Designing an antibody Fv against the copper chaperone CopZ

A lysine near the end of a helix stands out at this site on CopZ, a copper chaperone from Clostridia: in the starting model, the antibody surrounds it with aspartates and a phenylalanine ring. The structures and binding effects described here all come from computation, and none has been measured.

Target sequence: MVKVIFSVSGMSCEHCKNAVEKALNKLEGVQTVQVDLQLGEVAISYDENIVTREKLINTITETGYSVI

Starting Fv: VH: QVQLQQPGAELVKPGASVKLSCKASGYTYLYNNMHWVKQRPGRGLEWIGRIFLADGDAAYNEKFKSKATLQVDKPSSTAYMQLSSLTSEDSAVYYCARRDKPERPVLAYWGQGTTLTVSS VL: QAVVTQESALTTSPGETVTLTCRSSTGAVGDRHSANWVQEKPDHLFTGLIGGTSNRLPGVPARFSGSLIGDKAALTITGGQTEDEAIYFCALVSYEGRVFGGGTKLTVL

Co-folded model of the target and the binder:
Amino acid sequence: MVKVIFSVSGMSCEHCKNAVEKALNKLEGVQTVQVDLQLGEVAISYDENIVTREKLINTITETGYSVI
Amino acid sequence: QVQLQQPGAELVKPGASVKLSCKASGYTYLYNNMHWVKQRPGRGLEWIGRIFLADGDAAYNEKFKSKATLQVDKPSSTAYMQLSSLTSEDSAVYYCARRDKPERPVLAYWGQGTTLTVSS
Amino acid sequence: QAVVTQESALTTSPGETVTLTCRSSTGAVGDRHSANWVQEKPDHLFTGLIGGTSNRLPGVPARFSGSLIGDKAALTITGGQTEDEAIYFCALVSYEGRVFGGGTKLTVL
Repeated sequence: MVKVIFSVSGMSCEHCKNAVEKALNKLEGVQTVQVDLQLGEVAISYDENIVTREKLINTITETGYSVI
Repeated sequence: QVQLQQPGAELVKPGASVKLSCKASGYTYLYNNMHWVKQRPGRGLEWIGRIFLADGDAAYNEKFKSKATLQVDKPSSTAYMQLSSLTSEDSAVYYCARRDKPERPVLAYWGQGTTLTVSS
Repeated sequence: QAVVTQESALTTSPGETVTLTCRSSTGAVGDRHSANWVQEKPDHLFTGLIGGTSNRLPGVPARFSGSLIGDKAALTITGGQTEDEAIYFCALVSYEGRVFGGGTKLTVL
């Protein structure tokens, strides 16, 4: 298991948080997701053997937000 | 603690459709998938697909894409799997299963299964 | 699609250590996969044991352990007991889904 924190721009409301949490929690290999709207951060615990860092980033961007 | 309740048996004729239910009781975390699994004697287990409980988004094993349709009814805490155009190859035990919401990737909770018999 | 292969049957005795294996037709198990292990007892009573290849679920006895051995996933029962007589399935989990093995019937004599 590995933990990562992404800086994510464009998340300004609870609906934004919920959309990101749903998209990531659907993925096999994602264990925990924590979104901090004030810091603009998404913290993820995941199984690096199942899902890649790139897949996590793409999942966030496909939801409509930018990863910095 | 989550318990998954399935009917014990279904008897159907070839060519028909059937809708199998899986009712969750106890604590239910909606940011989780419900998985469906097929078991035939001597054939092991086959993963059919999963449905995300919060919004009903489903994904399928390619083998079952034209056979199975997954649905969820949140007010009743019940997941459904519809199997269409039934043949004798569909006679099996079908399970619903899910992970514990704060826990490991393993399917921790299983229903006791529905035995589907497709017979003339 | 990958085929997951397990021993069809194994026999052990109480107090002995036994190892069940799980192999993929398409490559090493640890490469883009994690192994899950589940136990089936009569009648259709399934219990999850191990996820993420080596992470034991709370409440699962410490005699159960998961690992990688070479290119295979392994479930080891250290000091097996008569109640461990069951069918054990592995599932290989990737971001694309799950593939189950055929199951290993463990007999404890």

Numbering runs sequentially along each chain, with no antibody scheme applied. Binder residues are marked heavy or light, and the rest, including that lysine, K26, belong to CopZ. Each variant is built on, and compared with, the best design so far.

1. Heavy Y31N with heavy R104G gives a much better predicted binder, and both mutations are kept. In CDR-H1, the tyrosine lies against E21 and K22, whereas the smaller asparagine rests on N25. Heavy 104, in CDR-H3, only grazes Q31 either way. New hydrogen bonds link heavy N33 to E28, heavy R99 to the E28 backbone and heavy K101 to the N25 backbone, although light V93 loses its packing against E28. Less bulk may let the loops settle, but neither mutation can be credited alone.

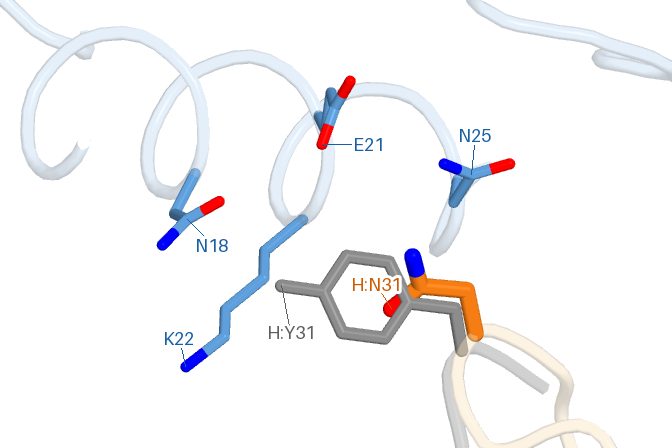
Heavy Y31N, with the old side chain in gray, the new one in orange and CopZ N18, E21, K22 and N25 in blue. Here and below, any dashes link polar atoms that lie close in one sampled model; the discussion ignores those that don't recur across predictions.

2. With heavy D55W and heavy R99Y, predicted affinity falls sharply. The CDR-H2 aspartate forms a salt bridge with K26, and the CDR-H3 arginine hydrogen-bonds to Q31 and the backbone of E28 and V30. Aromatic rings probably cannot replace these polar links, though the variant cannot be placed reliably enough to tell.

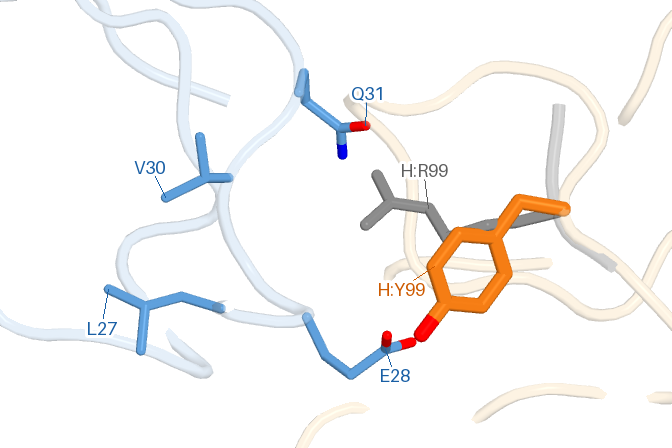
Heavy R99Y, overlaid on the earlier design's pose, with CopZ L27, E28, V30 and Q31.

3. Heavy R99Q plus light S34Y is predicted to be very harmful. Glutamine lacks the arginine's reach and charge, and tyrosine may crowd the spot where the CDR-L1 serine bonds to D47 and sits against I50. The binding geometry is again uncertain. Losing heavy R99 is the shared suspect here and in variant 2, but neither isolates it.

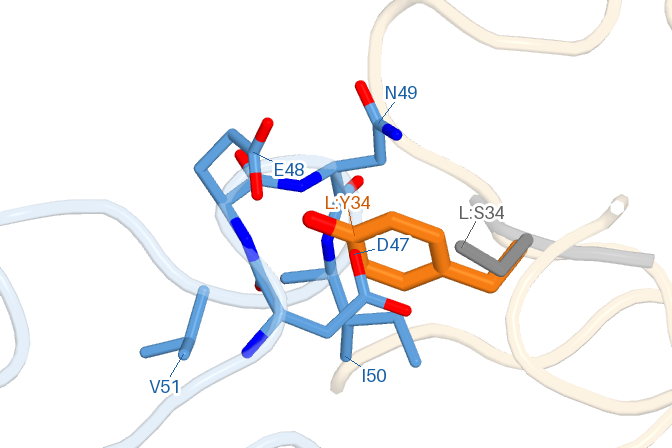
Light S34Y, superimposed on the earlier design's pose, near CopZ D47, N49 and I50.

4. Heavy P105L and light H33R improve predicted binding, and both carry forward. The CDR-H3 proline hardly reaches Q31, while leucine spreads over M1, G29, Q31 and D47. Light 33 keeps its backbone hydrogen bond to N49. Heavy R99 trades the E28 backbone for that of Q31, and heavy N33 and heavy H35 give up their bonds to E28. The added packing plausibly outweighs those losses, though the new arginine may also contribute.

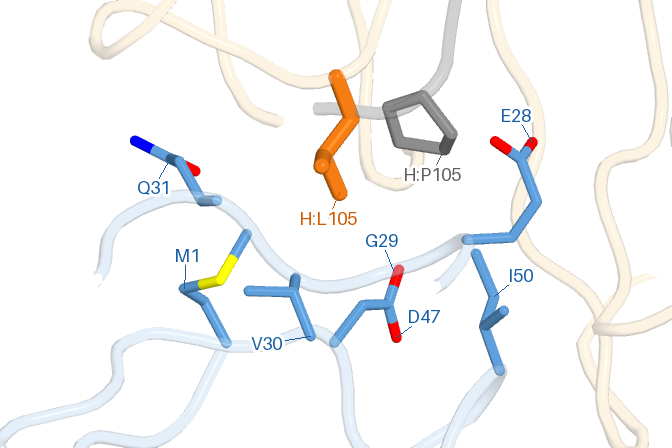
Heavy P105L among CopZ M1, G29, Q31 and D47.

5. Light G30R together with light Y95F makes a far poorer predicted binder. Light 30, in CDR-L1, stays at the fringe of N49. In CDR-L3, phenylalanine keeps the tyrosine's packing against K55 and adds L27, but has no hydroxyl to hydrogen-bond with K55. The cost could lie in that bond or in replacing a glycine, which permits unusual backbone angles.

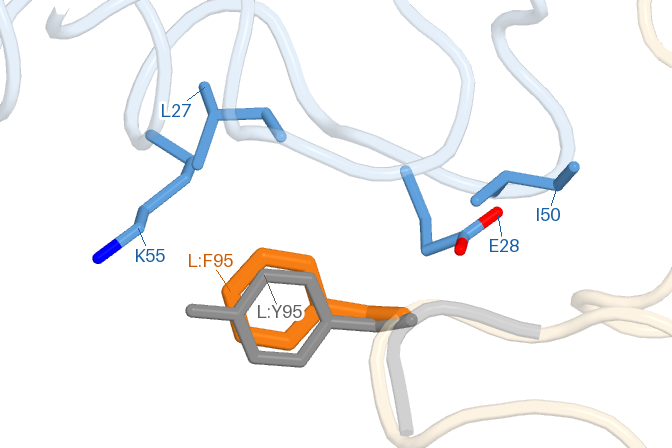
Light Y95F beside CopZ L27, E28, I50 and K55.

6. Heavy L105Y and light Y95R greatly reduce predicted binding. The tyrosine at heavy 105 gains I50 and a hydrogen bond to D47 but leaves Q31. The arginine abandons K55, whose like charge may repel it, and merely skims E28 and I50. Heavy R99 picks up a bond to N25, while bonds from heavy K101 to N25 and heavy P102 to Q31 disappear. New hydrogen bonds have to be weighed against those they displace.

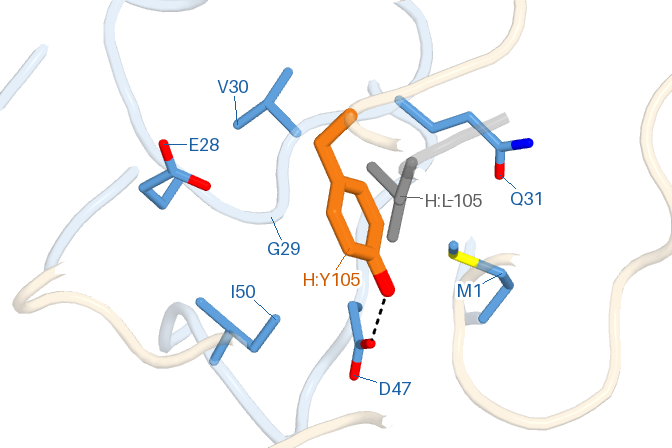
Heavy L105Y with CopZ M1, G29, Q31, D47 and I50.

7. For light G30Y with light V93H, predicted affinity drops steeply. The tyrosine finds no lasting partner, and the CDR-L3 histidine leans on I50 as valine does. Heavy N33 and heavy H35 regain bonds to E28, while heavy R99 loses the Q31 backbone. These contacts do not explain so large a fall.

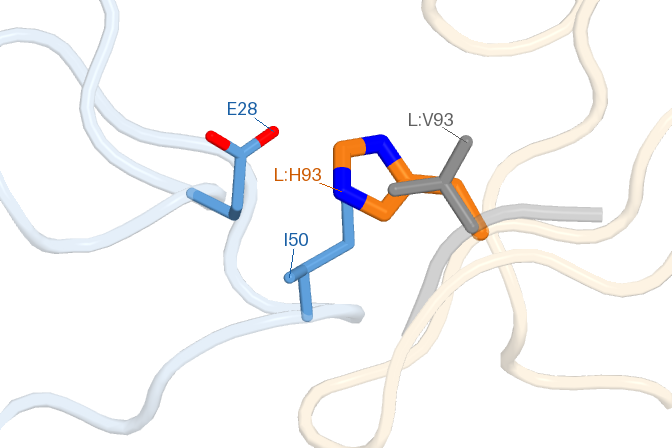
Light V93H next to CopZ E28 and I50.

8. Heavy Y29F plus heavy A54L is a poorer predicted binder. The original residues, in CDR-H1 and CDR-H2, brush N25 and K22 respectively, and neither replacement holds a contact. K22 gains a salt bridge with heavy D55 but loses its packing with heavy F52, suggesting that peripheral mutations can disturb more central residues.

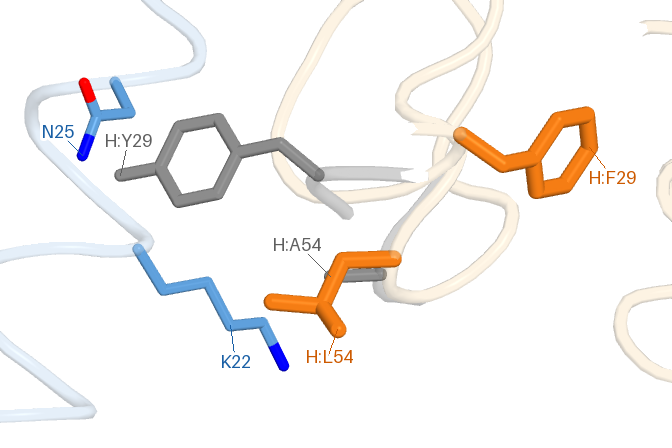
Heavy A54L and heavy Y29F near CopZ K22 and N25.

9. Heavy P102N and light V93I leave predicted binding essentially unchanged, so neither is kept. Asparagine retains the backbone hydrogen bond to Q31 but drops the proline's contact with T32, and isoleucine still meets I50. Heavy R99 gains packing against Q31, while heavy K101 loses a bond to N25 and heavy L105 leaves D47. The exchanges seem to roughly cancel.

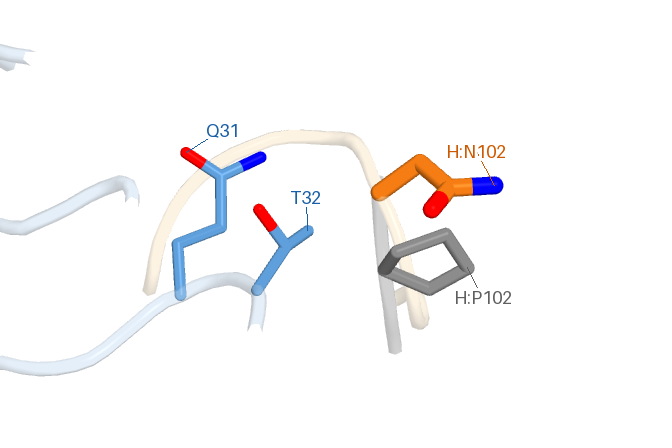
Heavy P102N alongside CopZ Q31 and T32.

10. Heavy N31G with light R32K is predicted to be harmful. Glycine gives up most of the asparagine's contact with N25, while light 32, in CDR-L1, remains marginal to N49. Light Y95 also loses both its bond and its packing with K55. Either weakened patch could account for the result.

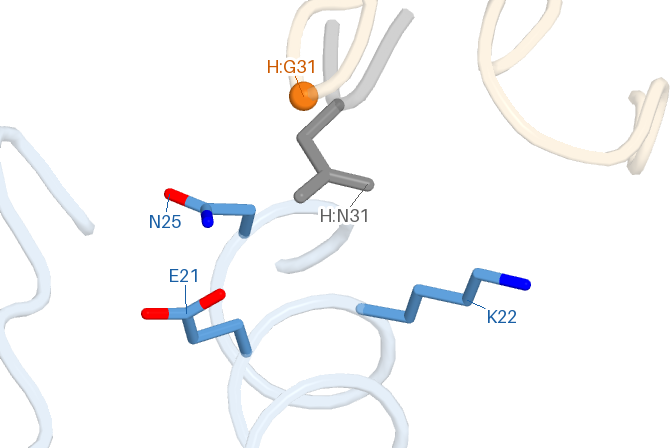
Heavy N31G facing CopZ E21, K22 and N25.

11. Combining heavy N31Y and heavy L105W lowers predicted affinity by a wide margin. The restored tyrosine covers E21 and K22 as well as N25, and tryptophan adds V30 and Y46 to the leucine's partners. Heavy E103 gains a backbone bond to Q31, but heavy R99 loses its bond to the Q31 backbone. Although the rings touch more of CopZ, their bulk may shift the polar contacts around them.

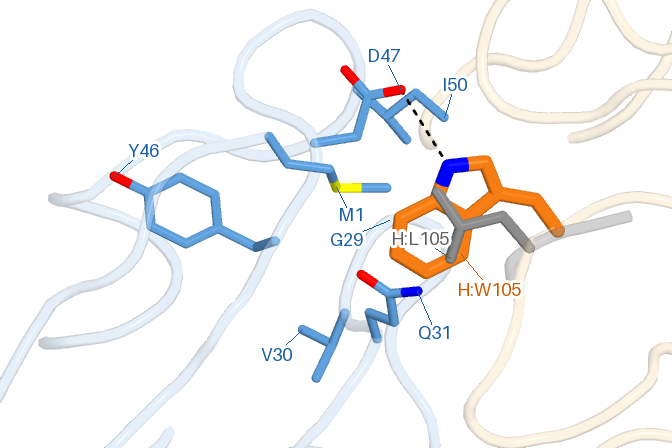
Heavy L105W amid CopZ M1, V30, Q31, Y46 and D47.

12. Heavy L105G and light G30A yield a much poorer predicted binder. Glycine forfeits the leucine's packing and only just reaches E28 and I50, and the alanine has no stable contact. Heavy N33 and heavy H35 recover E28, but hydrogen bonds vanish from heavy R99 to the Q31 backbone, light R33 to N49 and light S34 to D47. The leucine may therefore help seat both chains.

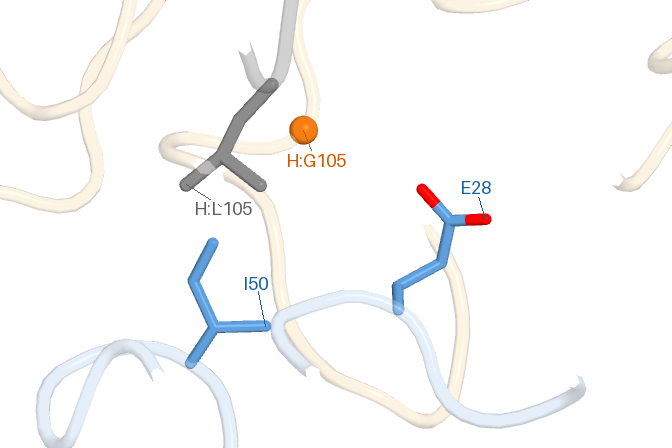
Heavy L105G, with the old binder overlaid on the new pose, near CopZ E28 and I50.

13. With heavy D57Y and heavy G104D, predicted binding is severely reduced. Heavy D57, in CDR-H2, lies against K26 and pairs with its charge, a pairing tyrosine cannot offer. The other mutation puts a charge where glycine skirts Q31. No dependable model of the complex emerges, so the lost salt bridge is only a plausible cause.

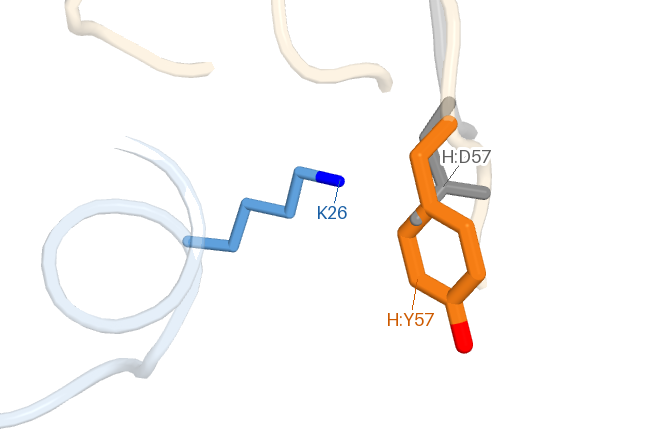
Heavy D57Y beside CopZ K26.

14. Heavy L105F plus light G30A is predicted to be strongly harmful. Phenylalanine keeps the leucine's partners and adds V30 and I50, and alanine stays at the edge of N49, so the contacts offer no clear cause. A flat ring may fit less well than a branched side chain. However, variants 5, 7 and 12 also replace light G30 and fare similarly, so the glycine could matter too.

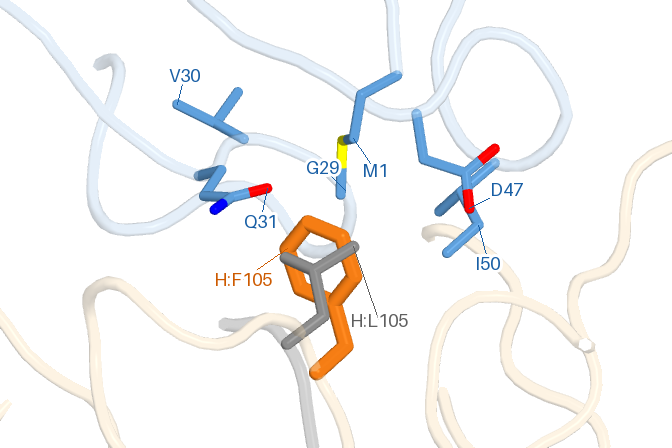
Heavy L105F with CopZ M1, G29, V30, Q31, D47 and I50.

15. Light R32K with light Y95L raises predicted affinity, and both mutations are kept. Light 32 goes from a glancing contact to a backbone-to-backbone hydrogen bond with N49. Leucine gives up the tyrosine's bond to K55 but still lies along that side chain and adds the nonpolar I50 and V51, while heavy L105 slips off G29. The K55 bond lost in variant 5 thus appears dispensable here. Light R32K also occurs in variant 10, which hints that the leucine matters more, without isolating it.

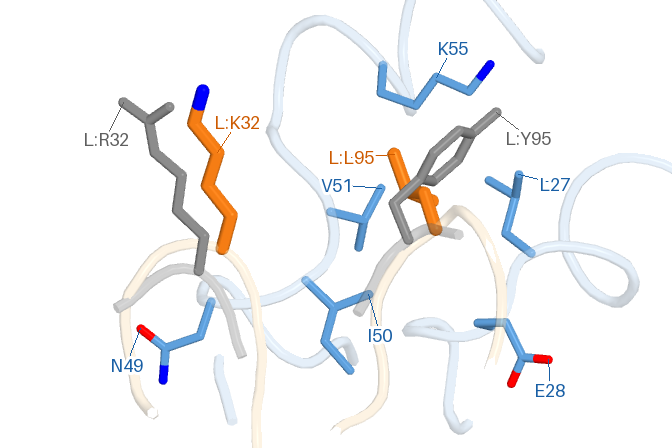
Light Y95L and light R32K with CopZ N49, I50, V51 and K55.

16. Light G30N and light K32G are together predicted to be harmless, but bring no gain and are not kept. The asparagine scarcely meets N49, and glycine preserves the bond to N49, which needs only backbone atoms. Heavy D55 gains packing with K22 as heavy R99 loses the Q31 backbone. Light G30 is evidently replaceable in this setting, perhaps because asparagine tolerates glycine-like angles or the new glycine restores flexibility.

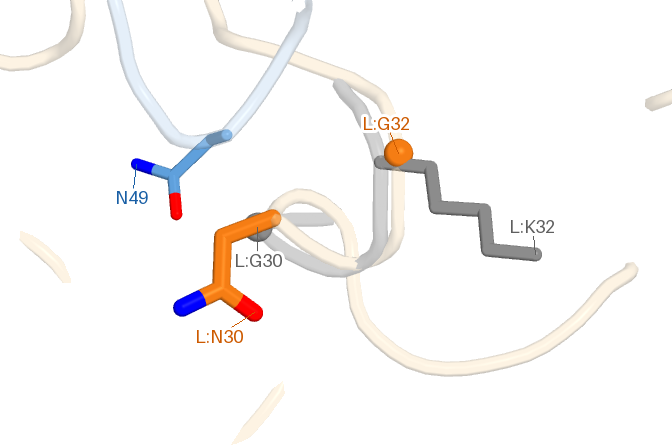
Light K32G and light G30N around CopZ N49.

The best design overall is variant 15, a far better predicted binder than the start, with a confidently modelled interface. It carries heavy Y31N, R104G and P105L, and light R32K, H33R and Y95L.

Final Fv: VH: QVQLQQPGAELVKPGASVKLSCKASGYTYLNNNMHWVKQRPGRGLEWIGRIFLADGDAAYNEKFKSKATLQVDKPSSTAYMQLSSLTSEDSAVYYCARRDKPEGLVLAYWGQGTTLTVSS VL: QAVVTQESALTTSPGETVTLTCRSSTGAVGDKRSANWVQEKPDHLFTGLIGGTSNRLPGVPARFSGSLIGDKAALTITGGQTEDEAIYFCALVSLEGRVFGGGTKLTVL

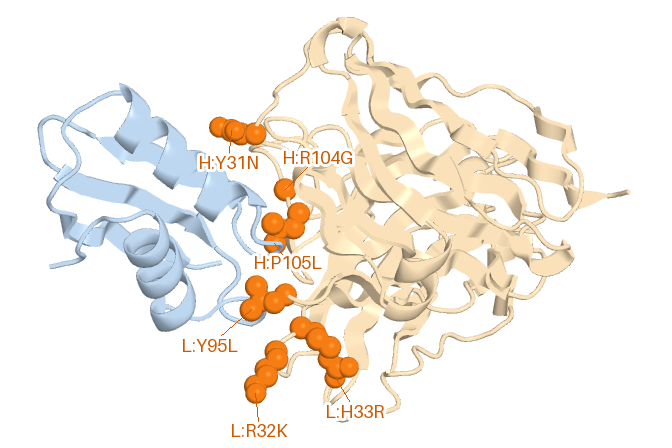
The final complex, with CopZ in pale blue, the Fv in pale orange and side chains that differ from the start as orange spheres.

So what does CopZ want from a binder? Along its helix, the predictions favor aspartates at heavy 55 and 57 to pair with K26, the ring of heavy F52 across K22, N25 and K26, and a modest side chain such as heavy N31 against N25. They favor long hydrogen-bond donors in CDR-H3, with heavy R99 reaching the V30 and Q31 backbone and heavy K101 reaching N25, alongside glycine at heavy 104 and leucine at heavy 105 over M1, Q31 and D47.

On the light chain, the favored arrangement has aliphatic residues at 93 and 95 around I50, a small polar residue at 34 for D47, and an arginine at 98, never varied here, for E28. Light 32 and 33 hold N49 through their backbones and accept different side chains.

Because the mutations come in pairs, the warnings are inferences. The predictions argue against removing heavy R99 or the aspartates facing K26, putting an aromatic ring or glycine at heavy 105, placing a positive charge opposite K55, and replacing light G30 without regard to loop shape.